# Designing a minibinder against a bacterial ester cyclase

Target ester cyclase: MAKGTTTESVIDIGKAPVIDYNNKDWDAARASMAPGYVYDEVATSRQGRGADEAVALWRGWAAAFPDSKGEIHNVFHSGDTVVVELTWRGTHTGPLQTPRGTLSPTGKRIELRACQINTVTNGKVQSTRHYFDMTSLLQQLGVTG

Starting binder: SRERLERLLREHAELMRESMAVARENGGLSPEERKRFDERYEKLEREIEEAREELREELERRQ

A model of the two together, with the target as the first chain:
């Protein structure tokens, strides 16, 4: 096992999805993902199987919120499982795909607490489960029932 | 200017859906397919950034 798989390395690898998204560095994002990577976007019931699908979904978020960034608050790990608590902030200036359809740009800012559970294998991210409150997001964008 | 930006963003969403569909059909993208999609994304994303900057400058002049 290479020295790059120490506790510090596992934590750093588990943060990569947020850091790479913040930098809009899709090559780095794909490089950090294991061959069988799965991005499970629980809030929207969307999945990206493999790096290419995952990056496509992430590019969609970046287009809808071009200034979006995740601010990491806490990182925990148990073995190869890394839990990242963060807040996504951004402005809704592009079309957003939701479970109920495409939402036209609202111009509103969001602050959305989120949690990612990232599994690390052989120095790469094997899977990401991404939790956030979709109802809160829609409320912040002015979409109410 | 705003119309141009909105059109480009819709094109980006369409590109995303296309790349997802191809990846799903083929169990991923071939290196050649990935390169072609990345080039299309990069070109479109540059155009979007240019359009956003033009809109910001236009709005600042109106103040």
């Amino acid at each position: 096992m290479a020295k790059g798989t120490t506790t510090e390395s596992v934590i750093d690898i588990g943060k990569a999805p947020v850091i790479d998204y913040n930098n809009k560095d899709w090559d780095a994002a794909r490089a950090s993902m294991a061959p069988g990577y799965v991005y499970d976007e629980v809030a929207t019931s969307r999945q990206g199987r493999g790096a290419d699908e995952a990056v496509a979904l992430w590019r969609g978020w970046a287009a809808a919120f071009p200034d979006s960034k995740g601010e990491i608050h806490n990182v925990f790990h148990s073995g190869d499982t890394v839990v990242v608590e963060l807040t996504w902030r951004g402005t809704h200036t592009g079309p957003l795909q939701t479970p109920r359809g495409t939402l036209s740009p609202t111009g509103k800012r969001i602050e959305l607490r989120a949690c990612q559970i990232n599994t690390v294998t052989n120095g790469k991210v094997q899977s990401t489960r991404h939790y956030f409150d979709m109802t809160s997001l829609l409320q912040q964008l002015g979409v109410t029932g | 200017s705003r119309e141009r930006l909105e059109r480009l963003l819709r094109e980006h969403a369409e590109l995303m859906r296309e790349s997802m569909a191809v990846a799903r059909e083929n169990g991923g993208l071939s290196p050649e397919e990935r390169k072609r999609f990345d080039e299309r994304y990069e070109k479109l994303e540059r155009e979007i950034e240019e359009a956003r900057e033009e809109l910001r400058e236009e709005l600042e002049r109106r103040q």

All structures and binding outcomes here are computed predictions, not measurements.

## Round 1

Q: The starting binder is the first reference. Its A13, in helix 1, grazes target Q97. Does A13Y make a better or worse predicted binder?

A: A far worse one, so the reference stands. No reliable binding mode emerges; tyrosine may not fit these surroundings.

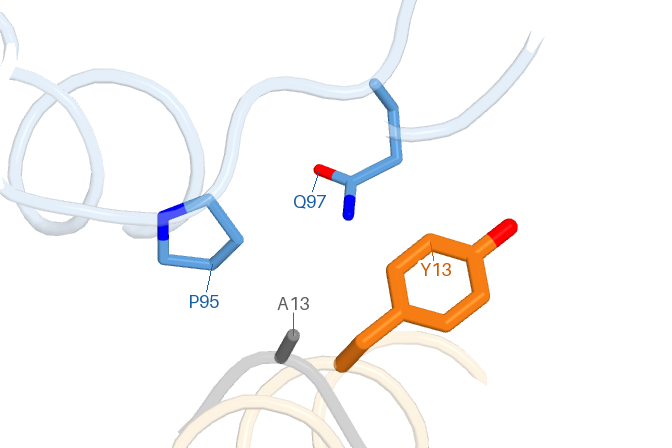
A13Y near target P95 and Q97, with the old side chain gray, the new one orange and target residues blue. These views use one predicted model apiece and draw its polar contacts as dashes; the text goes by what most predictions agree on, which may be fewer bonds.

## Round 2

Q: In helix 1, binder L9 rests on target P95, and M16 on target A56. Are L9Y and M16Q together predicted to be favourable?

A: Yes, and both enter the reference. Y9 lies against target G94 and P95 and hydrogen-bonds to the T93 backbone. Q16 keeps the A56 contact and hydrogen-bonds to its backbone. Either new bond could contribute.

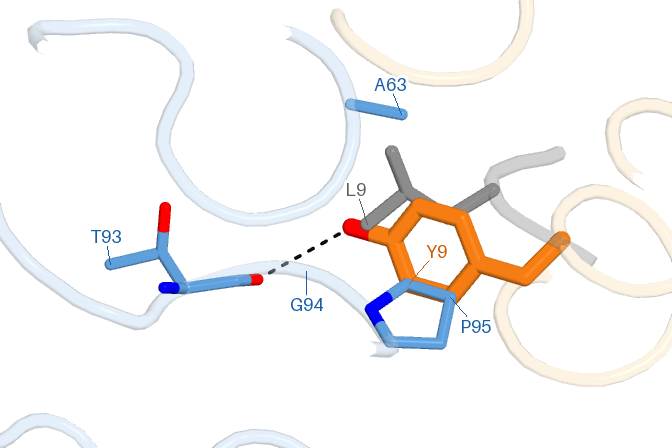
L9Y with target A63, T93, G94 and P95.

## Round 3

Q: Binder loop residue L29 touches target D52 and hydrogen-bonds to it through its own backbone. Y41, in helix 2, leans on target R59. Does L29Q with Y41G gain or lose predicted affinity?

A: It loses affinity and is dropped. Q29 keeps both D52 interactions, but G41 hardly reaches R59, and binder Q16 and M20 lose target A56. The missing ring is the likelier cause, though neither change is isolated.

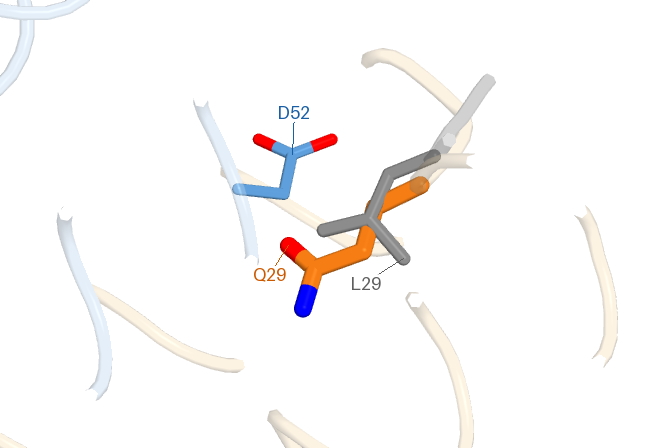
L29Q with target D52.

## Round 4

Q: Binder R34, in helix 2, forms a salt bridge with target D52 and lies against the like-charged target R30. How would predicted affinity compare after R34G?

A: It is far lower than the reference's, with no dependable placement. Glycine removes the bridge and may also loosen the helix.

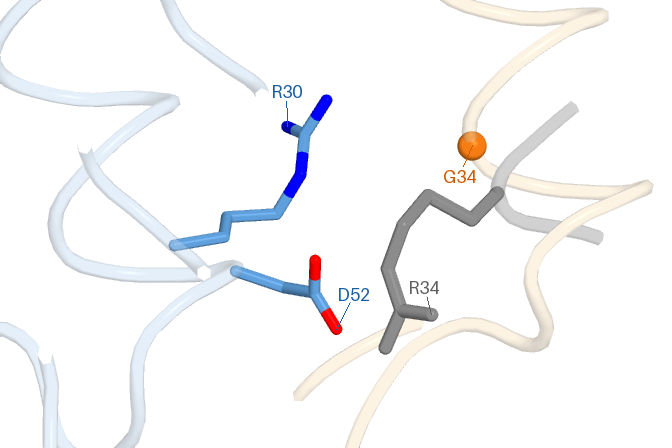
R34G with target R30 and D52.

## Round 5

Q: Binder Y41 leans on target R59. Would Y41E be a predicted gain or loss?

A: A loss. E41 still touches R59 but forms no salt bridge, and binder Q16 and M20 no longer nestle against target A56. A ring apparently supports this arrangement better than an opposite charge does.

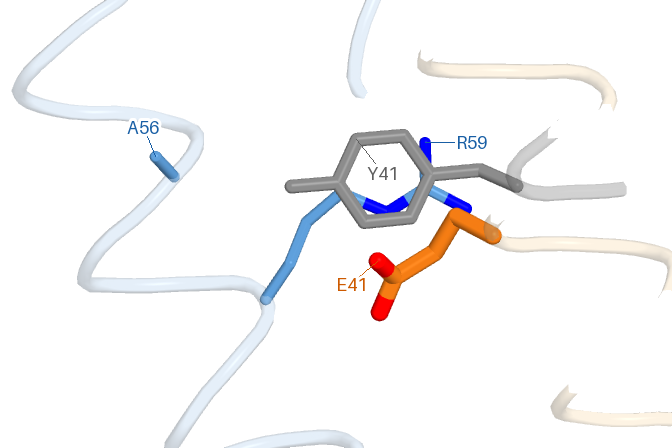
Y41E with target A56 and R59.

## Round 6

Q: Binder H12, in helix 1, only brushes target R59 and A63. Is predicted binding preserved, improved or reduced by H12F?

A: Greatly improved, making this the reference. F12 settles onto target G60 and A63, whose small size probably leaves room for a nonpolar ring. The gain comes even though binder Y9 gives up target T93 and G94 while picking up P105.

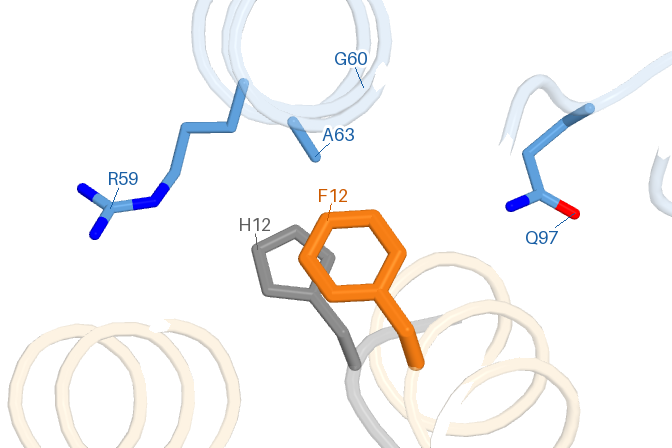
H12F with target R59, G60, A63 and Q97.

## Round 7

Q: Binder Y41 still contacts target R59. Does Y41F make a better or worse predicted binder?

A: Neither; it is comparable, and the reference keeps Y41. F41 also lies against R59, suggesting that the ring matters and the hydroxyl is dispensable.

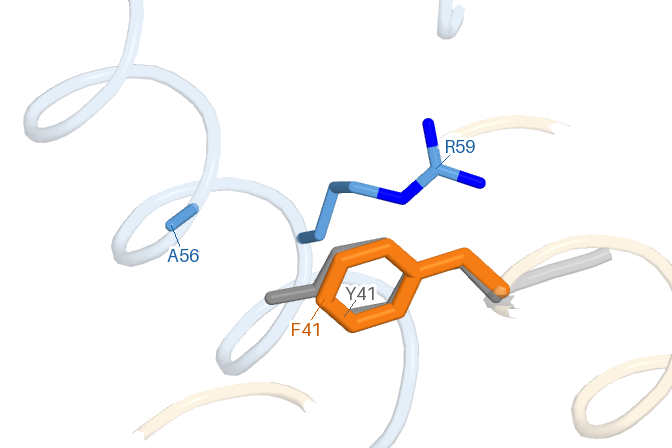
Y41F with target A56 and R59.

## Round 8

Q: Binder Q16 hydrogen-bonds to the target A56 backbone, and L29 holds target D52. Are Q16N and L29R together predicted to be favourable?

A: No, strongly unfavourable. The model cannot place this binder reliably. Asparagine may be too short to reach A56, but the arginine could also be responsible.

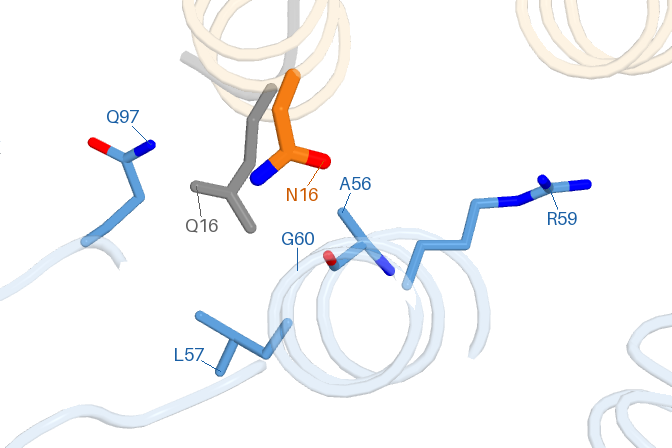
Q16N with target A56, L57, R59, G60 and Q97.

## Round 9

Q: Binder E45, in helix 2, forms a salt bridge with target R59. Does E45W gain or lose predicted affinity?

A: It loses a great deal, and no convincing complex forms. Tryptophan removes the charge pairing, and its bulk may crowd the interface.

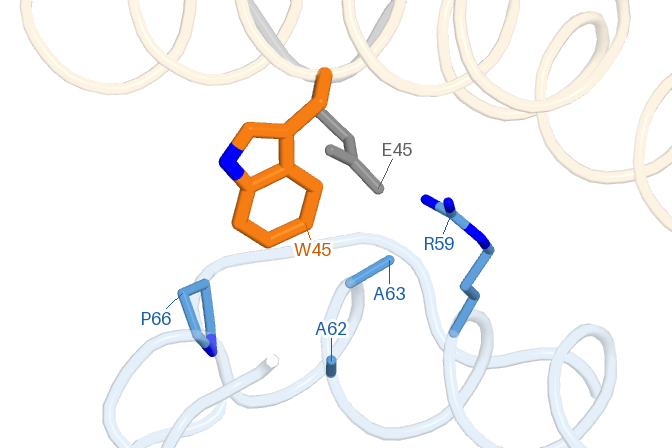
E45W with target R59, A62, A63 and P66.

## Round 10

Q: Binder Q16 bonds to the target A56 backbone, while L29 sits against target D52. How would predicted affinity compare with both Q16S and L29S?

A: It is far lower than the reference's. S29 retains both D52 interactions, whereas S16 loses the hydrogen bond and scarcely meets A56. This points toward position 16 without proving it.

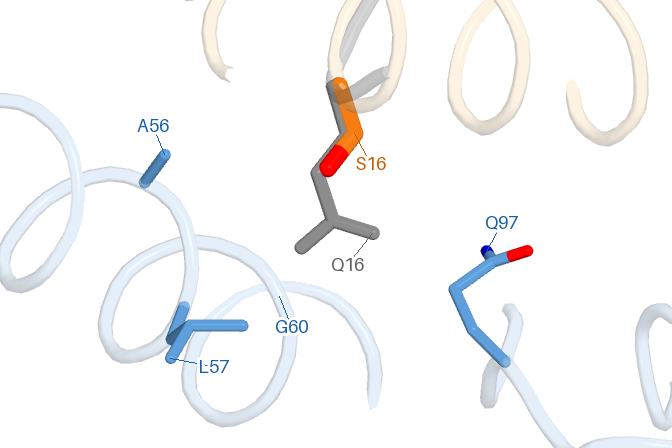
Q16S with target A56, L57, G60 and Q97.

## Round 11

Q: Binder R62, at the end of helix 2, has no lasting contact with the target. Would R62A be a predicted gain or loss?

A: Neither, so the reference stays. Alanine makes no lasting contact either, as expected away from the interface.

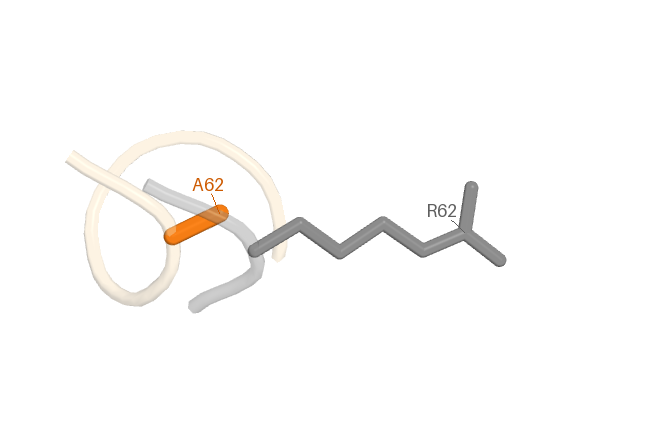
R62A, with no target residue close enough to be drawn.

## Round 12

Q: In the current reference, binder A13 lightly touches target Q97 and T102. Is predicted binding preserved, improved or reduced by A13Y?

A: Improved, and Y13 joins the reference. It lies against target P95 and Q97 and hydrogen-bonds to the backbones of G60 and P95, linking a helix and a loop.

The same change fared far worse in round 1. The binder has since acquired Y9, F12 and Q16, which may position the ring better, though their separate roles are unknown.

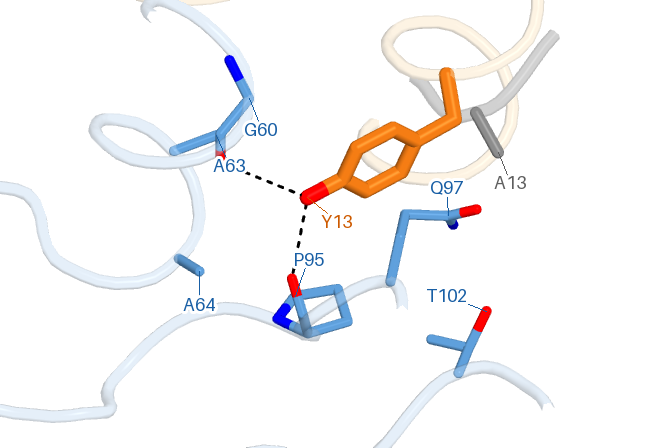
A13Y with target G60, A63, A64, P95, Q97 and T102.

## Round 13

Q: Binder F12 covers target R59, G60 and A63, while R34 pairs with target D52 beside R30. Do F12I and R34M make a better or worse predicted binder?

A: A far worse one, with no trustworthy binding mode. Branched isoleucine may fit poorly where a flat ring lay, and methionine cannot form the salt bridge. Either could account for the drop.

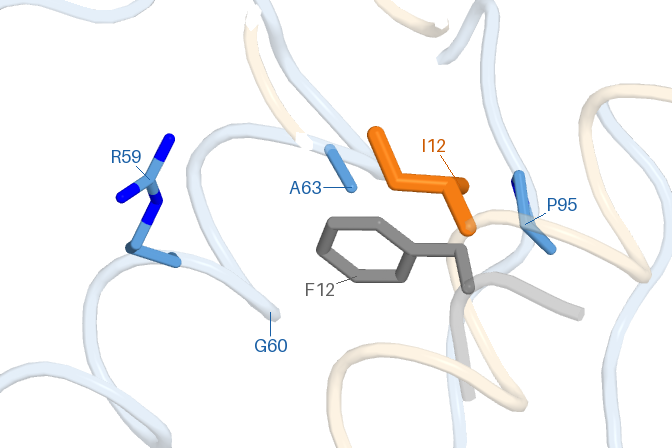
F12I with target R59, G60, A63 and P95.

## Round 14

Q: Binder R24, in helix 1, lies against target E53 and forms a salt bridge with it. Is R24F predicted to be favourable?

A: No, unfavourable. F24 rests on target R49 instead, which apparently does not repay the lost charge pair.

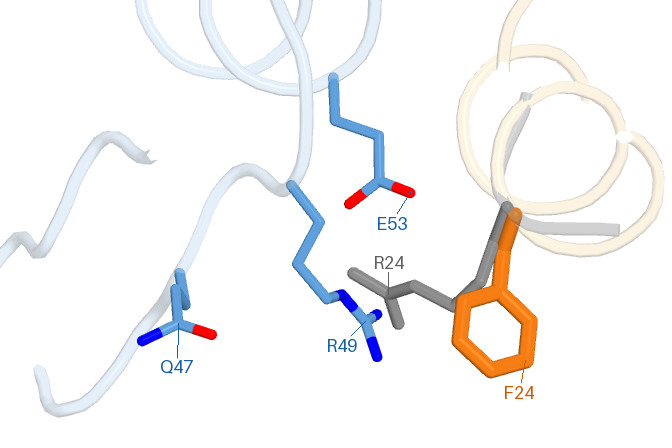
R24F with target Q47, R49 and E53.

## Round 15

Q: Binder S19, within helix 1, just skims target A56. Does S19P gain or lose predicted affinity?

A: It loses heavily, leaving no reliable placement. Proline lacks the backbone NH that a helix needs, so it probably distorts a segment carrying many interface residues.

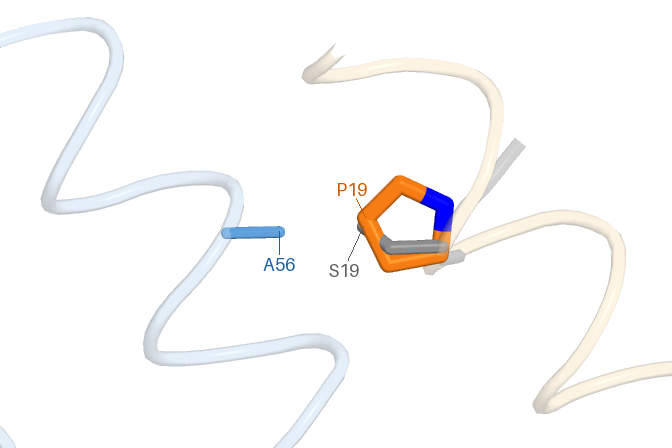
S19P with target A56.

## Round 16

Q: Binder Q16 touches target A56 and hydrogen-bonds to its backbone. How would predicted affinity compare after Q16S alone?

A: It is far lower than the reference's. S16 hardly reaches A56, binder Y13 loses both hydrogen bonds, and F12 loses target R59. A long side chain here seems to help seat its neighbours, and its loss could explain round 10 too.

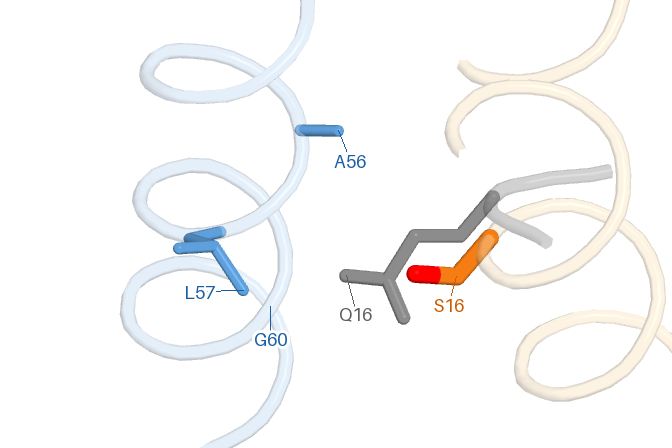
Q16S with target A56, L57 and G60.

## Round 17

Q: Binder R52, in helix 2, hydrogen-bonds to target T93. Would R52T be a predicted gain or loss?

A: Neither, and the reference keeps R52. T52 makes no persistent contact. Binder Y13 loses its bond to target G60, while Y9 gains one to the target A63 backbone. The T93 bond seems expendable.

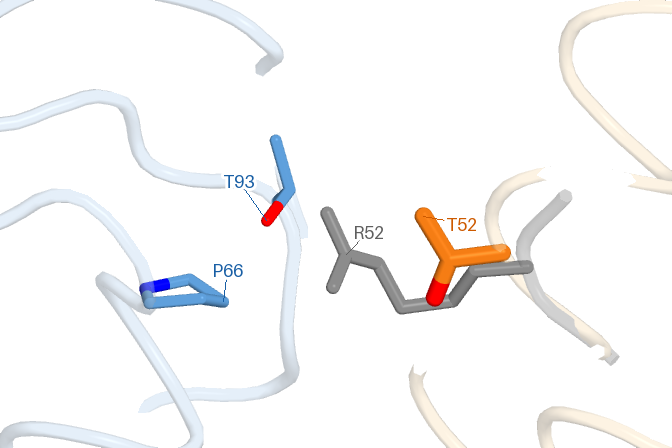
R52T with target P66 and T93.

## Round 18

Q: Binder R24 remains paired with target E53. Is predicted binding preserved, improved or reduced by R24L?

A: Sharply reduced. L24 only grazes target R49 and E53. Like phenylalanine, it loses the salt bridge, and its weaker contact with R49 may explain the larger drop.

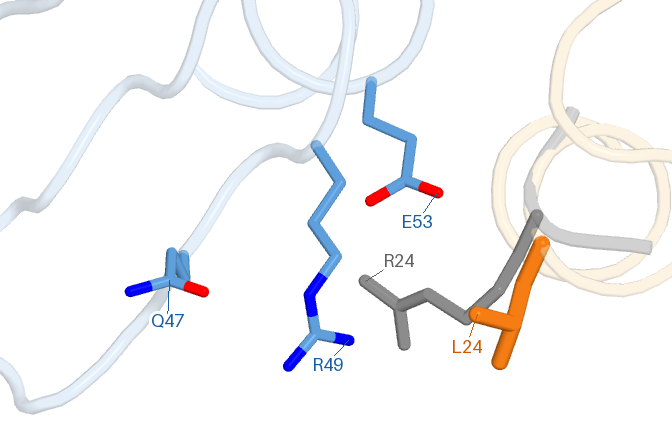
R24L with target Q47, R49 and E53.

## What this target wants from a binder

The best design comes from round 12. It carries L9Y, H12F, A13Y and M16Q, and is predicted to bind far better than the start.

Final binder: SRERLERLYREFYELQRESMAVARENGGLSPEERKRFDERYEKLEREIEEAREELREELERRQ

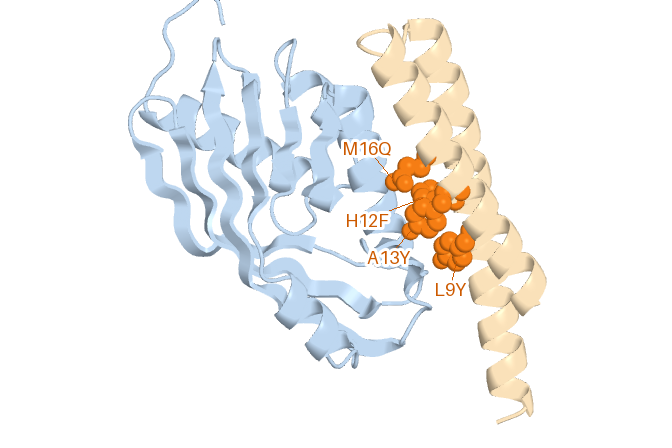
The final complex, with the target pale blue, the binder pale orange and side chains that differ from the start as orange spheres.

The predictions favor an aromatic cluster on binder helix 1: Y9 against target A63, G94 and P95, F12 over R59, G60 and A63, and Y13 against P95 and Q97. F12 gives the largest gain, while Y13 helps only in the later background. Binder position 16 favors a long side chain, with glutamine reaching the target A56 backbone.

They also favor keeping the charge pairs: binder R24 with target E53, R34 with D52, and E45 with R59. Binder position 41 suits either tyrosine or phenylalanine against target R59. Binder M20, L29 and D38 also contact the target but are never changed alone, and positions 52 and 62 tolerate the changes tried.

The predictions argue against shortening binder residue 16, removing the ring at 41, replacing those three charged residues with uncharged ones, or putting proline inside helix 1.